Interviewer: The target is a pyridoxamine 5'-phosphate oxidase N-terminal domain-containing protein from Campylobacterota: MKTLTELLAGFQSVVLGTLGSNGYPFSSYAPFYYDGEEVYIFISNLATHAKNIQSTPRASTLFVEDESKSENIFARKRISLQCDVTSVSREDERFNTIMENFKDKFDAPIVTMLMGMKDFNLYALKPIYGEATFGFGEAYHIGGEKMNTLVIRRGDKGHK

The starting binder is a nanobody: DVQLVESGGGLVQPGGSLRLSCVASGFKISYSLMGWVRQAPGKGLEWVSDIFFAEYIRYADSVKGRFAISRDNAKNTLYLQMNRLKPEDTAVYYCARHSFEETGKEITHSLIAGQGTQVTVSS

The predicted pose of the binder on its target:
Amino acid sequence: MKTLTELLAGFQSVVLGTLGSNGYPFSSYAPFYYDGEEVYIFISNLATHAKNIQSTPRASTLFVEDESKSENIFARKRISLQCDVTSVSREDERFNTIMENFKDKFDAPIVTMLMGMKDFNLYALKPIYGEATFGFGEAYHIGGEKMNTLVIRRGDKGHK
Amino acid sequence: DVQLVESGGGLVQPGGSLRLSCVASGFKISYSLMGWVRQAPGKGLEWVSDIFFAEYIRYADSVKGRFAISRDNAKNTLYLQMNRLKPEDTAVYYCARHSFEETGKEITHSLIAGQGTQVTVSS
């Protein structure tokens, strides 16, 4: 049984969808850390996607196979999540724990610099819905108590 | 060795323009939070502007709309375009790199700056 933890381990960044004040979706990306339950991003409040999240605290994530590694471009392996967004205050007991994991995953000096920039804020993206597709014929929902387990989609095999 | 060398200062009339340059060596400005600070006669240091990656740019309220920070990563050079200069802009301008160190749970912030370039706005 595959988990999001196993699948997301191969990614350093995630494509984000956020809702602009003009009502249009806005595409962006961010480096992330996934703790098995929530996707964390640490982004500047000057950036459009941070302003969007502050106004409408919902985001989508797309983890998609690199084009260069795809066996069939029409069937790239991918994971889509829809998430509720909350901020993690610098005074929150878990802020430092999460940021230590960012330092472990990425270049620690760069992460330390970002932590010193007060315009950067930590956000937790909690999946409420998700789909995963692995080529033709392998379609899943994300389920389980923590929304981190792949569940086969019954009857969702529209090709062979 | 880390080194920052400012240039482009001078005497200019009110309403005039100057462009400051800062050549960095010993590190890449593309990986750094860079900025400008200034010191008017008899005053402390005043933050002017910062830049980090292409999309992170901030200005002090006193210069917003008149000054533009930029950089050329290939030349490892930081710029400050100063327009509509006022007598209160008279200062020594320093190019600065922000340095951050973590000690325990605290992040210590300091500046590494060059020798500065004098800007004088006077009739």

None of these binders has been made or tested; all structures and outcomes are predictions.

With each chain numbered sequentially, the first trial makes R58F and F100T in the binder. What happens?

Designer: Binder Arg58 lies against target Leu46 and forms a salt bridge with target Asp119, while binder Phe100 rests on the target's helical Met113 and Gly116. The variant ranks lower, with no reliable binding pose. Losing either the positive charge or the broad ring at 100 could be responsible.

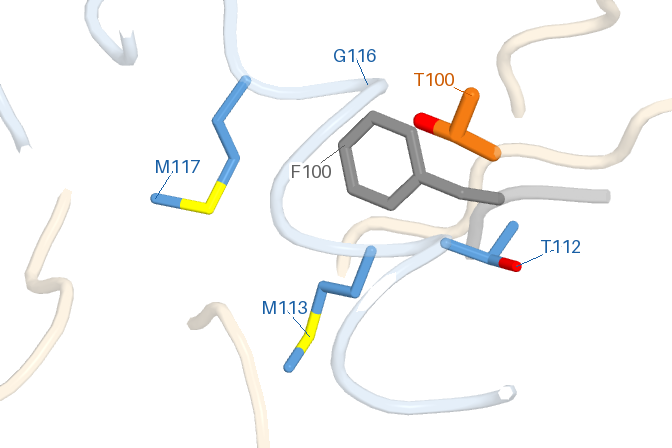
F100T is overlaid on the earlier pose, with the old side chain gray, the new one orange, and target Thr112, Met113, Gly116 and Met117 blue. In every panel, a dashed line is a polar contact in that particular model; the description keeps to bonds found in a majority of the models.

Interviewer: What about E102R with I107N?

Designer: Binder Glu102 pairs with target Lys103, though it also sits near the like-charged target Glu100. Binder Ile107 grazes target Thr112 and Gly116. The pair is predicted to be harmful, leaving the binder's placement uncertain. Arginine may repel the lysine, but the polar asparagine could also contribute.

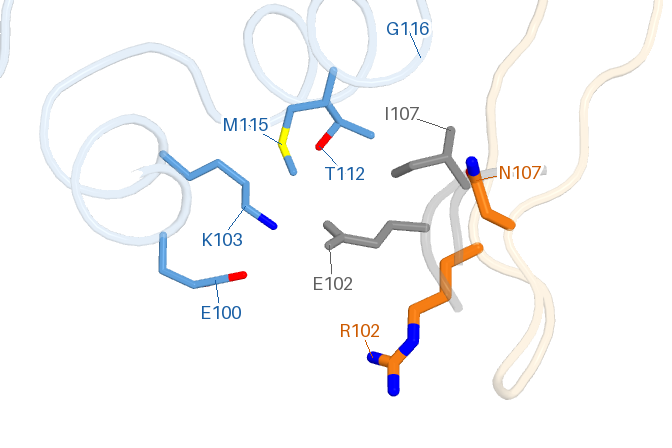
E102R and I107N are overlaid near target Glu100, Lys103, Thr112 and Gly116.

Interviewer: And F100S alone, replacing the ring that covers target Met113 and Gly116?

Designer: The modelled interface deteriorates, and no dependable pose emerges. Glycine has no side chain, so it leaves an open patch of helix where a ring can lie. Small, polar serine probably cannot cover that patch or the nearby methionine.

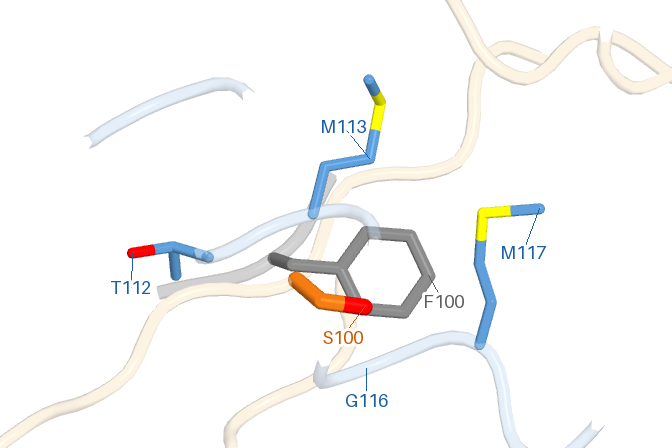
F100S is overlaid beside target Thr112, Met113, Gly116 and Met117.

Interviewer: How does Y31H fare?

Designer: Binder Tyr31 only brushes target Met113. The mutation is predicted to be harmless, but brings no gain and is not kept. Histidine brushes the same methionine, suggesting that this light contact does not depend on tyrosine.

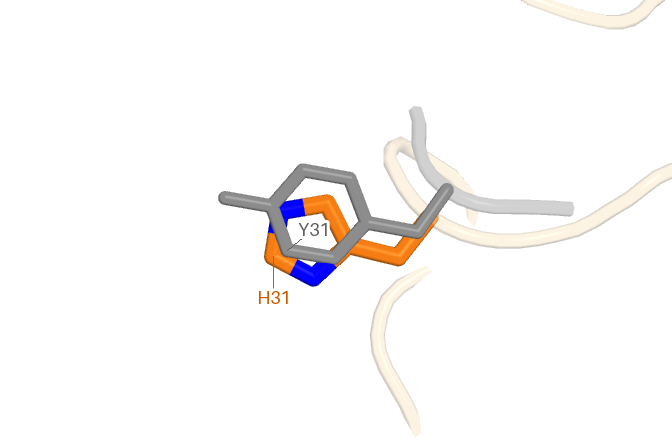
Y31H is shown with no target residue close enough to draw.

Interviewer: What does F52W do?

Designer: Binder Phe52 nestles against target Met113, Leu114 and Met117, a hydrophobic patch running from helix into loop. With tryptophan the design ranks lower and cannot be placed with confidence. The larger double ring may be too bulky for the space.

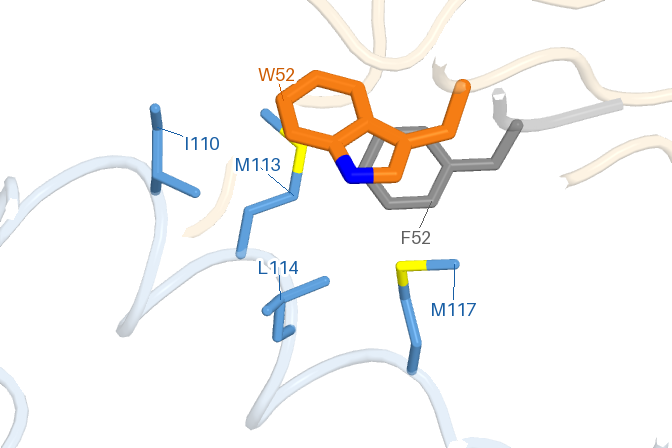
F52W appears with target Ile110, Met113, Leu114 and Met117.

Interviewer: Suppose Y31M, F52L and F100G come together?

Designer: All three original rings touch target Met113, Tyr31 only lightly, and the binder's two phenylalanines also cover its neighbors. The combination is predicted to be harmful and gives no trustworthy pose. Given the serine result, I suspect the glycine at 100, but the effects cannot be separated.

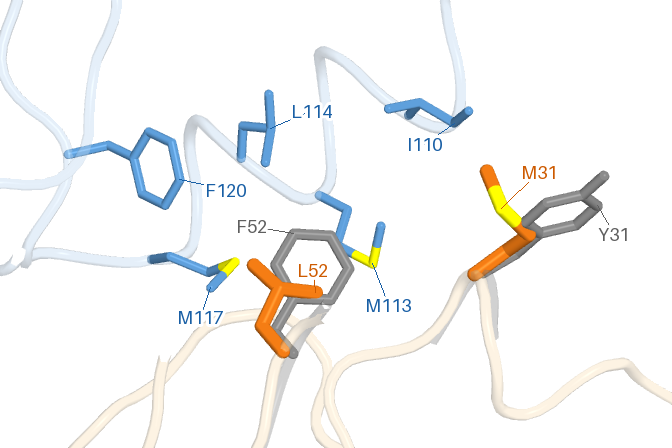
F52L and Y31M are overlaid near target Ile110, Met113, Leu114 and Met117.

Interviewer: What comes of F100N with E102Y?

Designer: These replace the binder's ring on target Met113 and Gly116 and its charge partner for target Lys103. The variant ranks lower, with its contacts unresolved. Asparagine is probably a poor cover for the helix, and tyrosine cannot form a salt bridge, so either could matter.

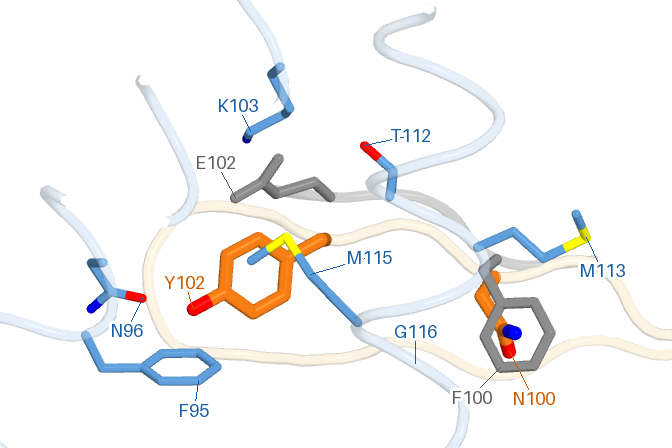
E102Y and F100N are overlaid near target Lys103, Met113 and Gly116.

Interviewer: And F100L with E102K, changing those same helix and lysine contacts?

Designer: The modelled interface deteriorates, leaving no convincing pose. Leucine stays hydrophobic but lacks a flat face, while the new lysine may repel target Lys103. This trial cannot tell us whether leucine alone would be tolerated.

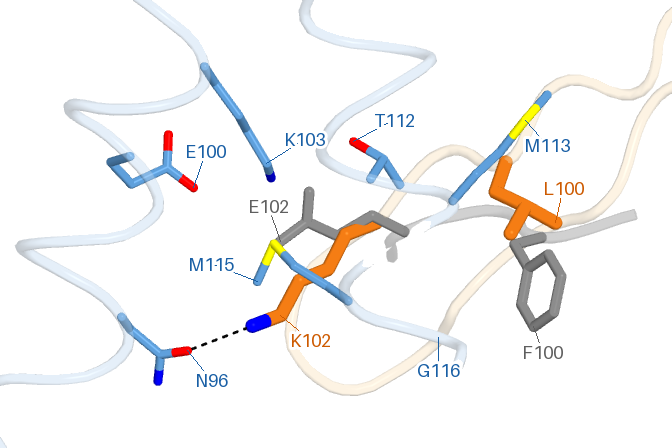
F100L and E102K appear with target Glu100, Lys103, Met113 and Gly116.

Interviewer: How about L33W, F52E and Y56H?

Designer: Binder Leu33, Phe52 and Tyr56 all meet target Met117. Tyr56 also lies against target Leu46 and Asp119, hydrogen-bonding to the latter. This variant ranks lower and has no settled placement. Crowding at 33, a charge on a hydrophobic patch at 52 and shorter reach at 56 are all plausible causes.

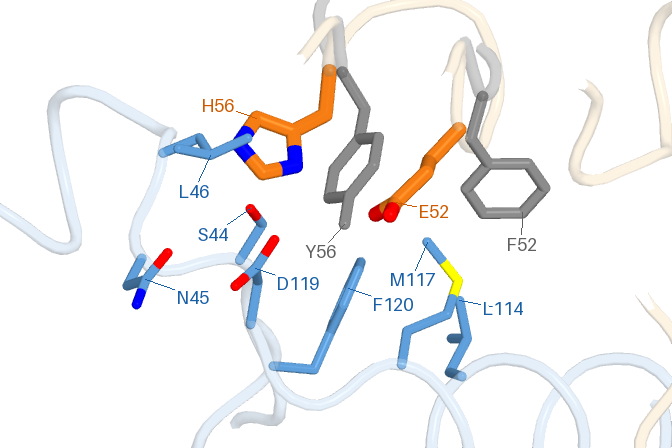
F52E and Y56H are overlaid near target Leu46, Leu114, Met117 and Asp119.

Interviewer: What happens with F100Q, E102Y and K105L?

Designer: Binder Phe100 covers the helix, Glu102 pairs with target Lys103, and binder Lys105 just reaches target Asn96. The set is predicted to be harmful, and the pose is uncertain. The first two mutations disturb more substantial contacts, making them the likelier causes.

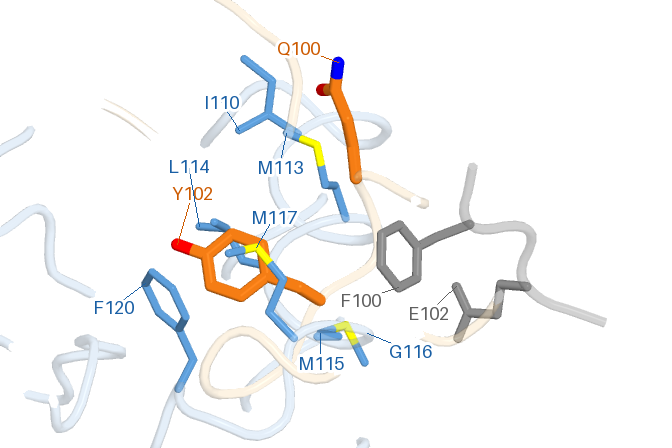
F100Q and E102Y are overlaid with target Met113, Met115, Gly116 and Met117.

Interviewer: And E102Y by itself, replacing the partner of target Lys103?

Designer: It ranks lower, again without a reliable pose. This time the mutation is isolated, which suggests that the salt bridge is worth more than any relief from repulsion by target Glu100. Tyrosine's bulk may also fit poorly.

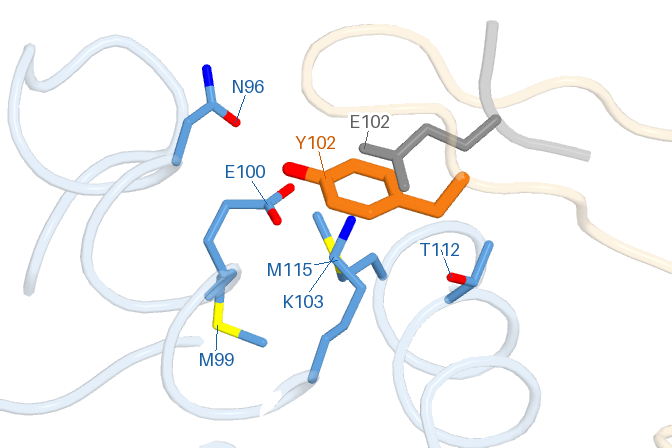
E102Y is overlaid near target Asn96, Met99, Glu100 and Lys103.

Interviewer: What does I57Y change?

Designer: Binder Ile57 has no consistent contact with the target. The ranking is essentially unchanged, so the starting sequence remains the best design so far. The new tyrosine skims target Leu46, while neighboring binder Tyr56 loses its packing against target Leu46 and Asp119. These shifts do not explain why the ranking holds.

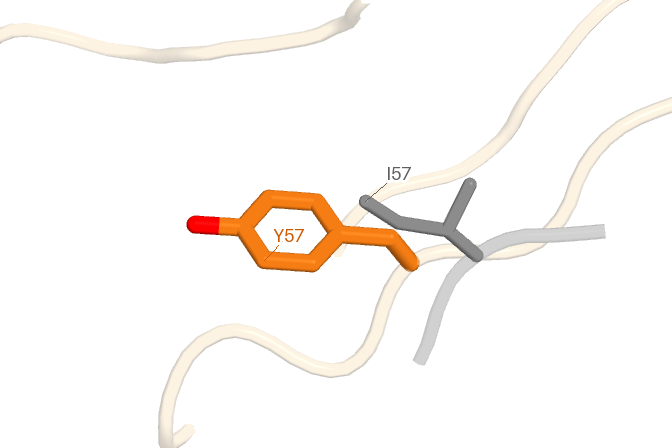
I57Y is shown with no target residue near enough to draw.

Interviewer: What about L33I with I107L?

Designer: Binder Leu33 sits against target Met117, and binder Ile107 lightly touches target Thr112 and Gly116. The modelled interface deteriorates, and the new contacts cannot be assigned. Both mutations preserve size and hydrophobicity, so side-chain branching probably matters at one or both positions.

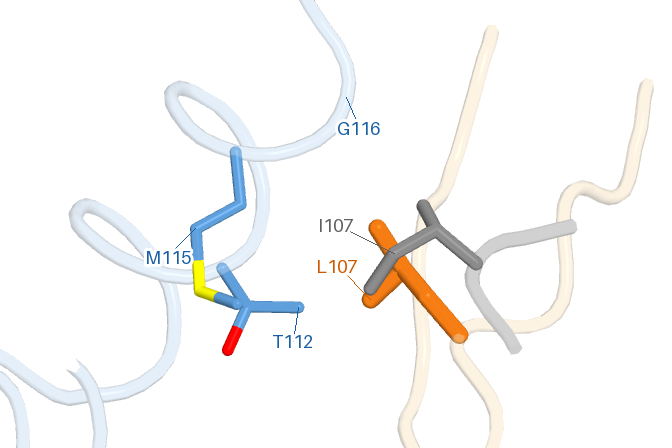
I107L appears with target Thr112, Met115 and Gly116.

Interviewer: How does R58K do, where arginine touches target Leu46 and pairs with target Asp119?

Designer: It ranks higher and becomes the best design so far. Lysine keeps the Leu46 contact, but the salt bridge is absent from this model. Its slimmer, still positive tip may fit more easily, though the contacts alone do not explain the gain.

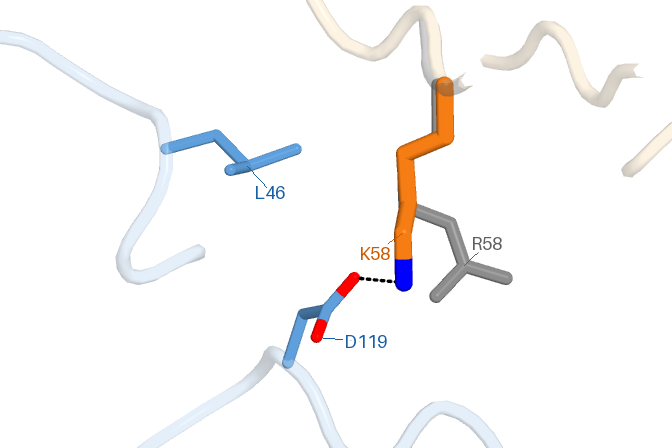
R58K appears with target Leu46 and Asp119.

Interviewer: With binder Lys58 carried forward, what do I57Y and F100Q do?

Designer: Binder Ile57 now grazes target Leu46, and binder Phe100 still covers target Met113 and Gly116. The pair is predicted to be harmful, with no clear pose. Since I57Y made little difference earlier, exchanging the ring for polar glutamine is the likelier cause.

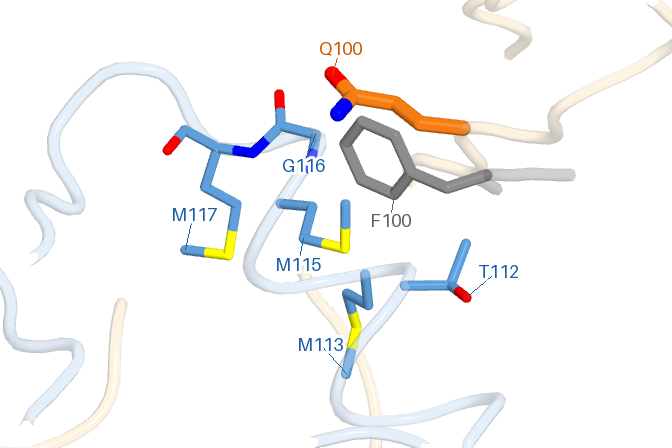
F100Q is overlaid near target Thr112, Met113, Gly116 and Met117.

Interviewer: And F100Y with E102D, at the contacts with that helix patch and target Lys103?

Designer: The variant ranks about level with the best design so far and is not kept. Tyrosine covers target Met113 and Gly116, while aspartate pairs with target Lys103, still near target Glu100. Preserving both the ring and the negative charge seems to preserve their roles.

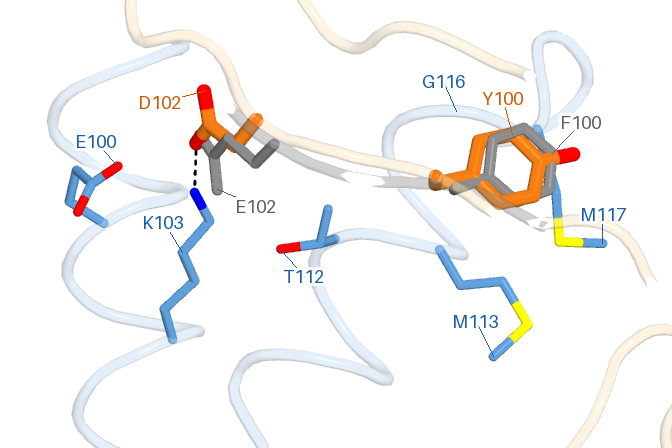
F100Y and E102D appear with target Glu100, Lys103, Met113 and Gly116.

Interviewer: What follows from I29F, Y31L and G104N?

Designer: Binder Ile29 and Gly104 make no persistent target contact, and binder Tyr31 brushes target Met113. The modelled interface improves, and all three mutations are carried forward. Binder Leu31 lightly touches target Ile110 as well as Met113, while the other two still lack a steady contact. Leucine may suit this hydrophobic edge, but indirect effects on the binder's loops could also contribute.

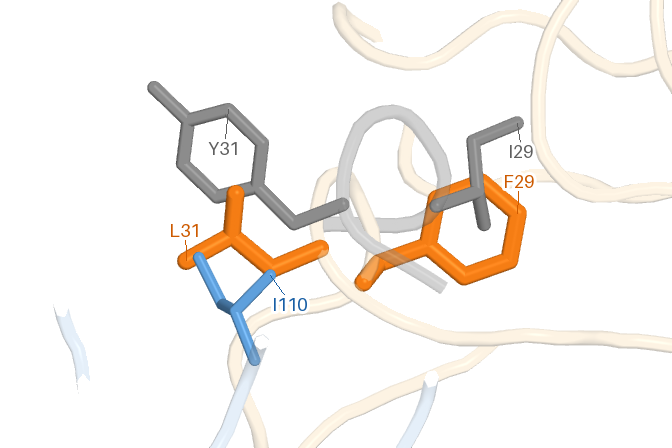
Y31L and I29F appear with target Ile110.

Interviewer: What about F52L with F100Y?

Designer: In the best design so far, binder Phe52 rests on target Met113 and Met117, and binder Phe100 on target Met113 and Gly116. The pair is predicted to be helpful and is kept. Each new residue retains the same partners, so the reason is unclear. Leucine may fit the methionines more comfortably while tyrosine preserves the flat ring, but neither earns the credit alone. The earlier, lower-ranking variant with F52L had no ring at 100.

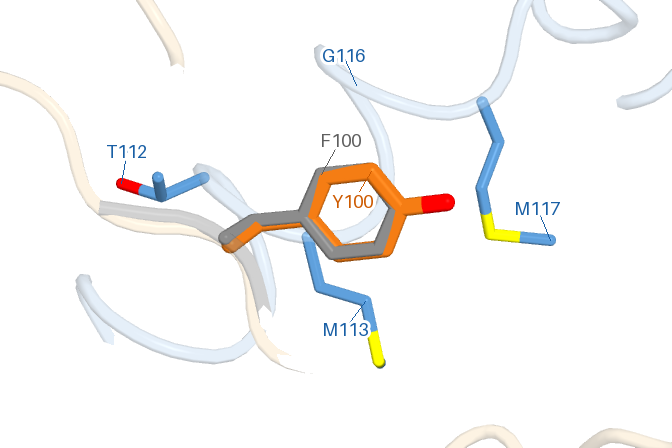
F100Y appears with target Thr112, Met113, Gly116 and Met117.

Interviewer: Which design is best overall?

Designer: The one carrying I29F, Y31L, F52L, R58K, F100Y and G104N. It ranks far higher than the start, with moderate confidence in its predicted interface. Its sequence is: DVQLVESGGGLVQPGGSLRLSCVASGFKFSLSLMGWVRQAPGKGLEWVSDILFAEYIKYADSVKGRFAISRDNAKNTLYLQMNRLKPEDTAVYYCARHSYEETNKEITHSLIAGQGTQVTVSS

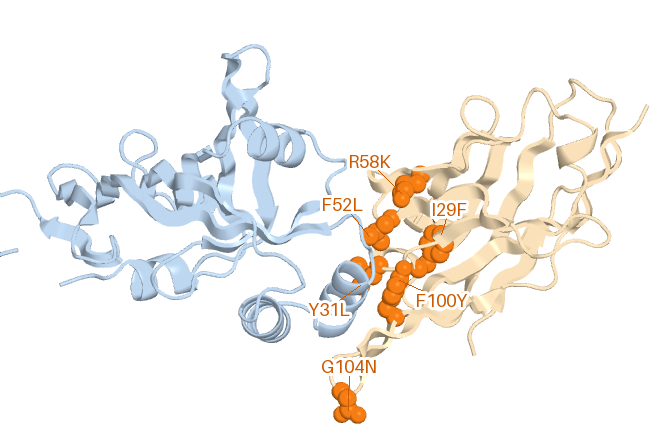
The final complex shows the target in pale blue and the binder in pale orange, with side chains that differ from the start as orange spheres.

Interviewer: What does this target want from a binder?

Designer: The predictions favor close hydrophobic cover of the target's surface from Ile110 to Met117. Binder position 100 does best with an aromatic ring, phenylalanine or tyrosine, over target Met113 and Gly116. Aliphatic side chains surround it in the best design: binder Leu52 meets target Met113 and Met117, binder Leu33 meets target Met117, binder Leu31 meets target Ile110, and binder Ile107 meets target Met115 and Gly116.

They also favor matching polar groups on either side. Binder Tyr56 lies against target Ser44, Leu46, Met117, Asp119 and Phe120, hydrogen-bonding to the aspartate. Lysine is preferred at binder 58, where it touches target Leu46 and, in the final model, does form a salt bridge with target Asp119. Binder 102 suits an acidic residue facing target Lys103.

The clearest things to avoid in the binder are serine at 100, tryptophan at 52 and tyrosine at 102, each predicted to be harmful alone. More broadly, every variant lacking the ring at 100 or the negative charge at 102 ranks lower, although most carry other mutations too.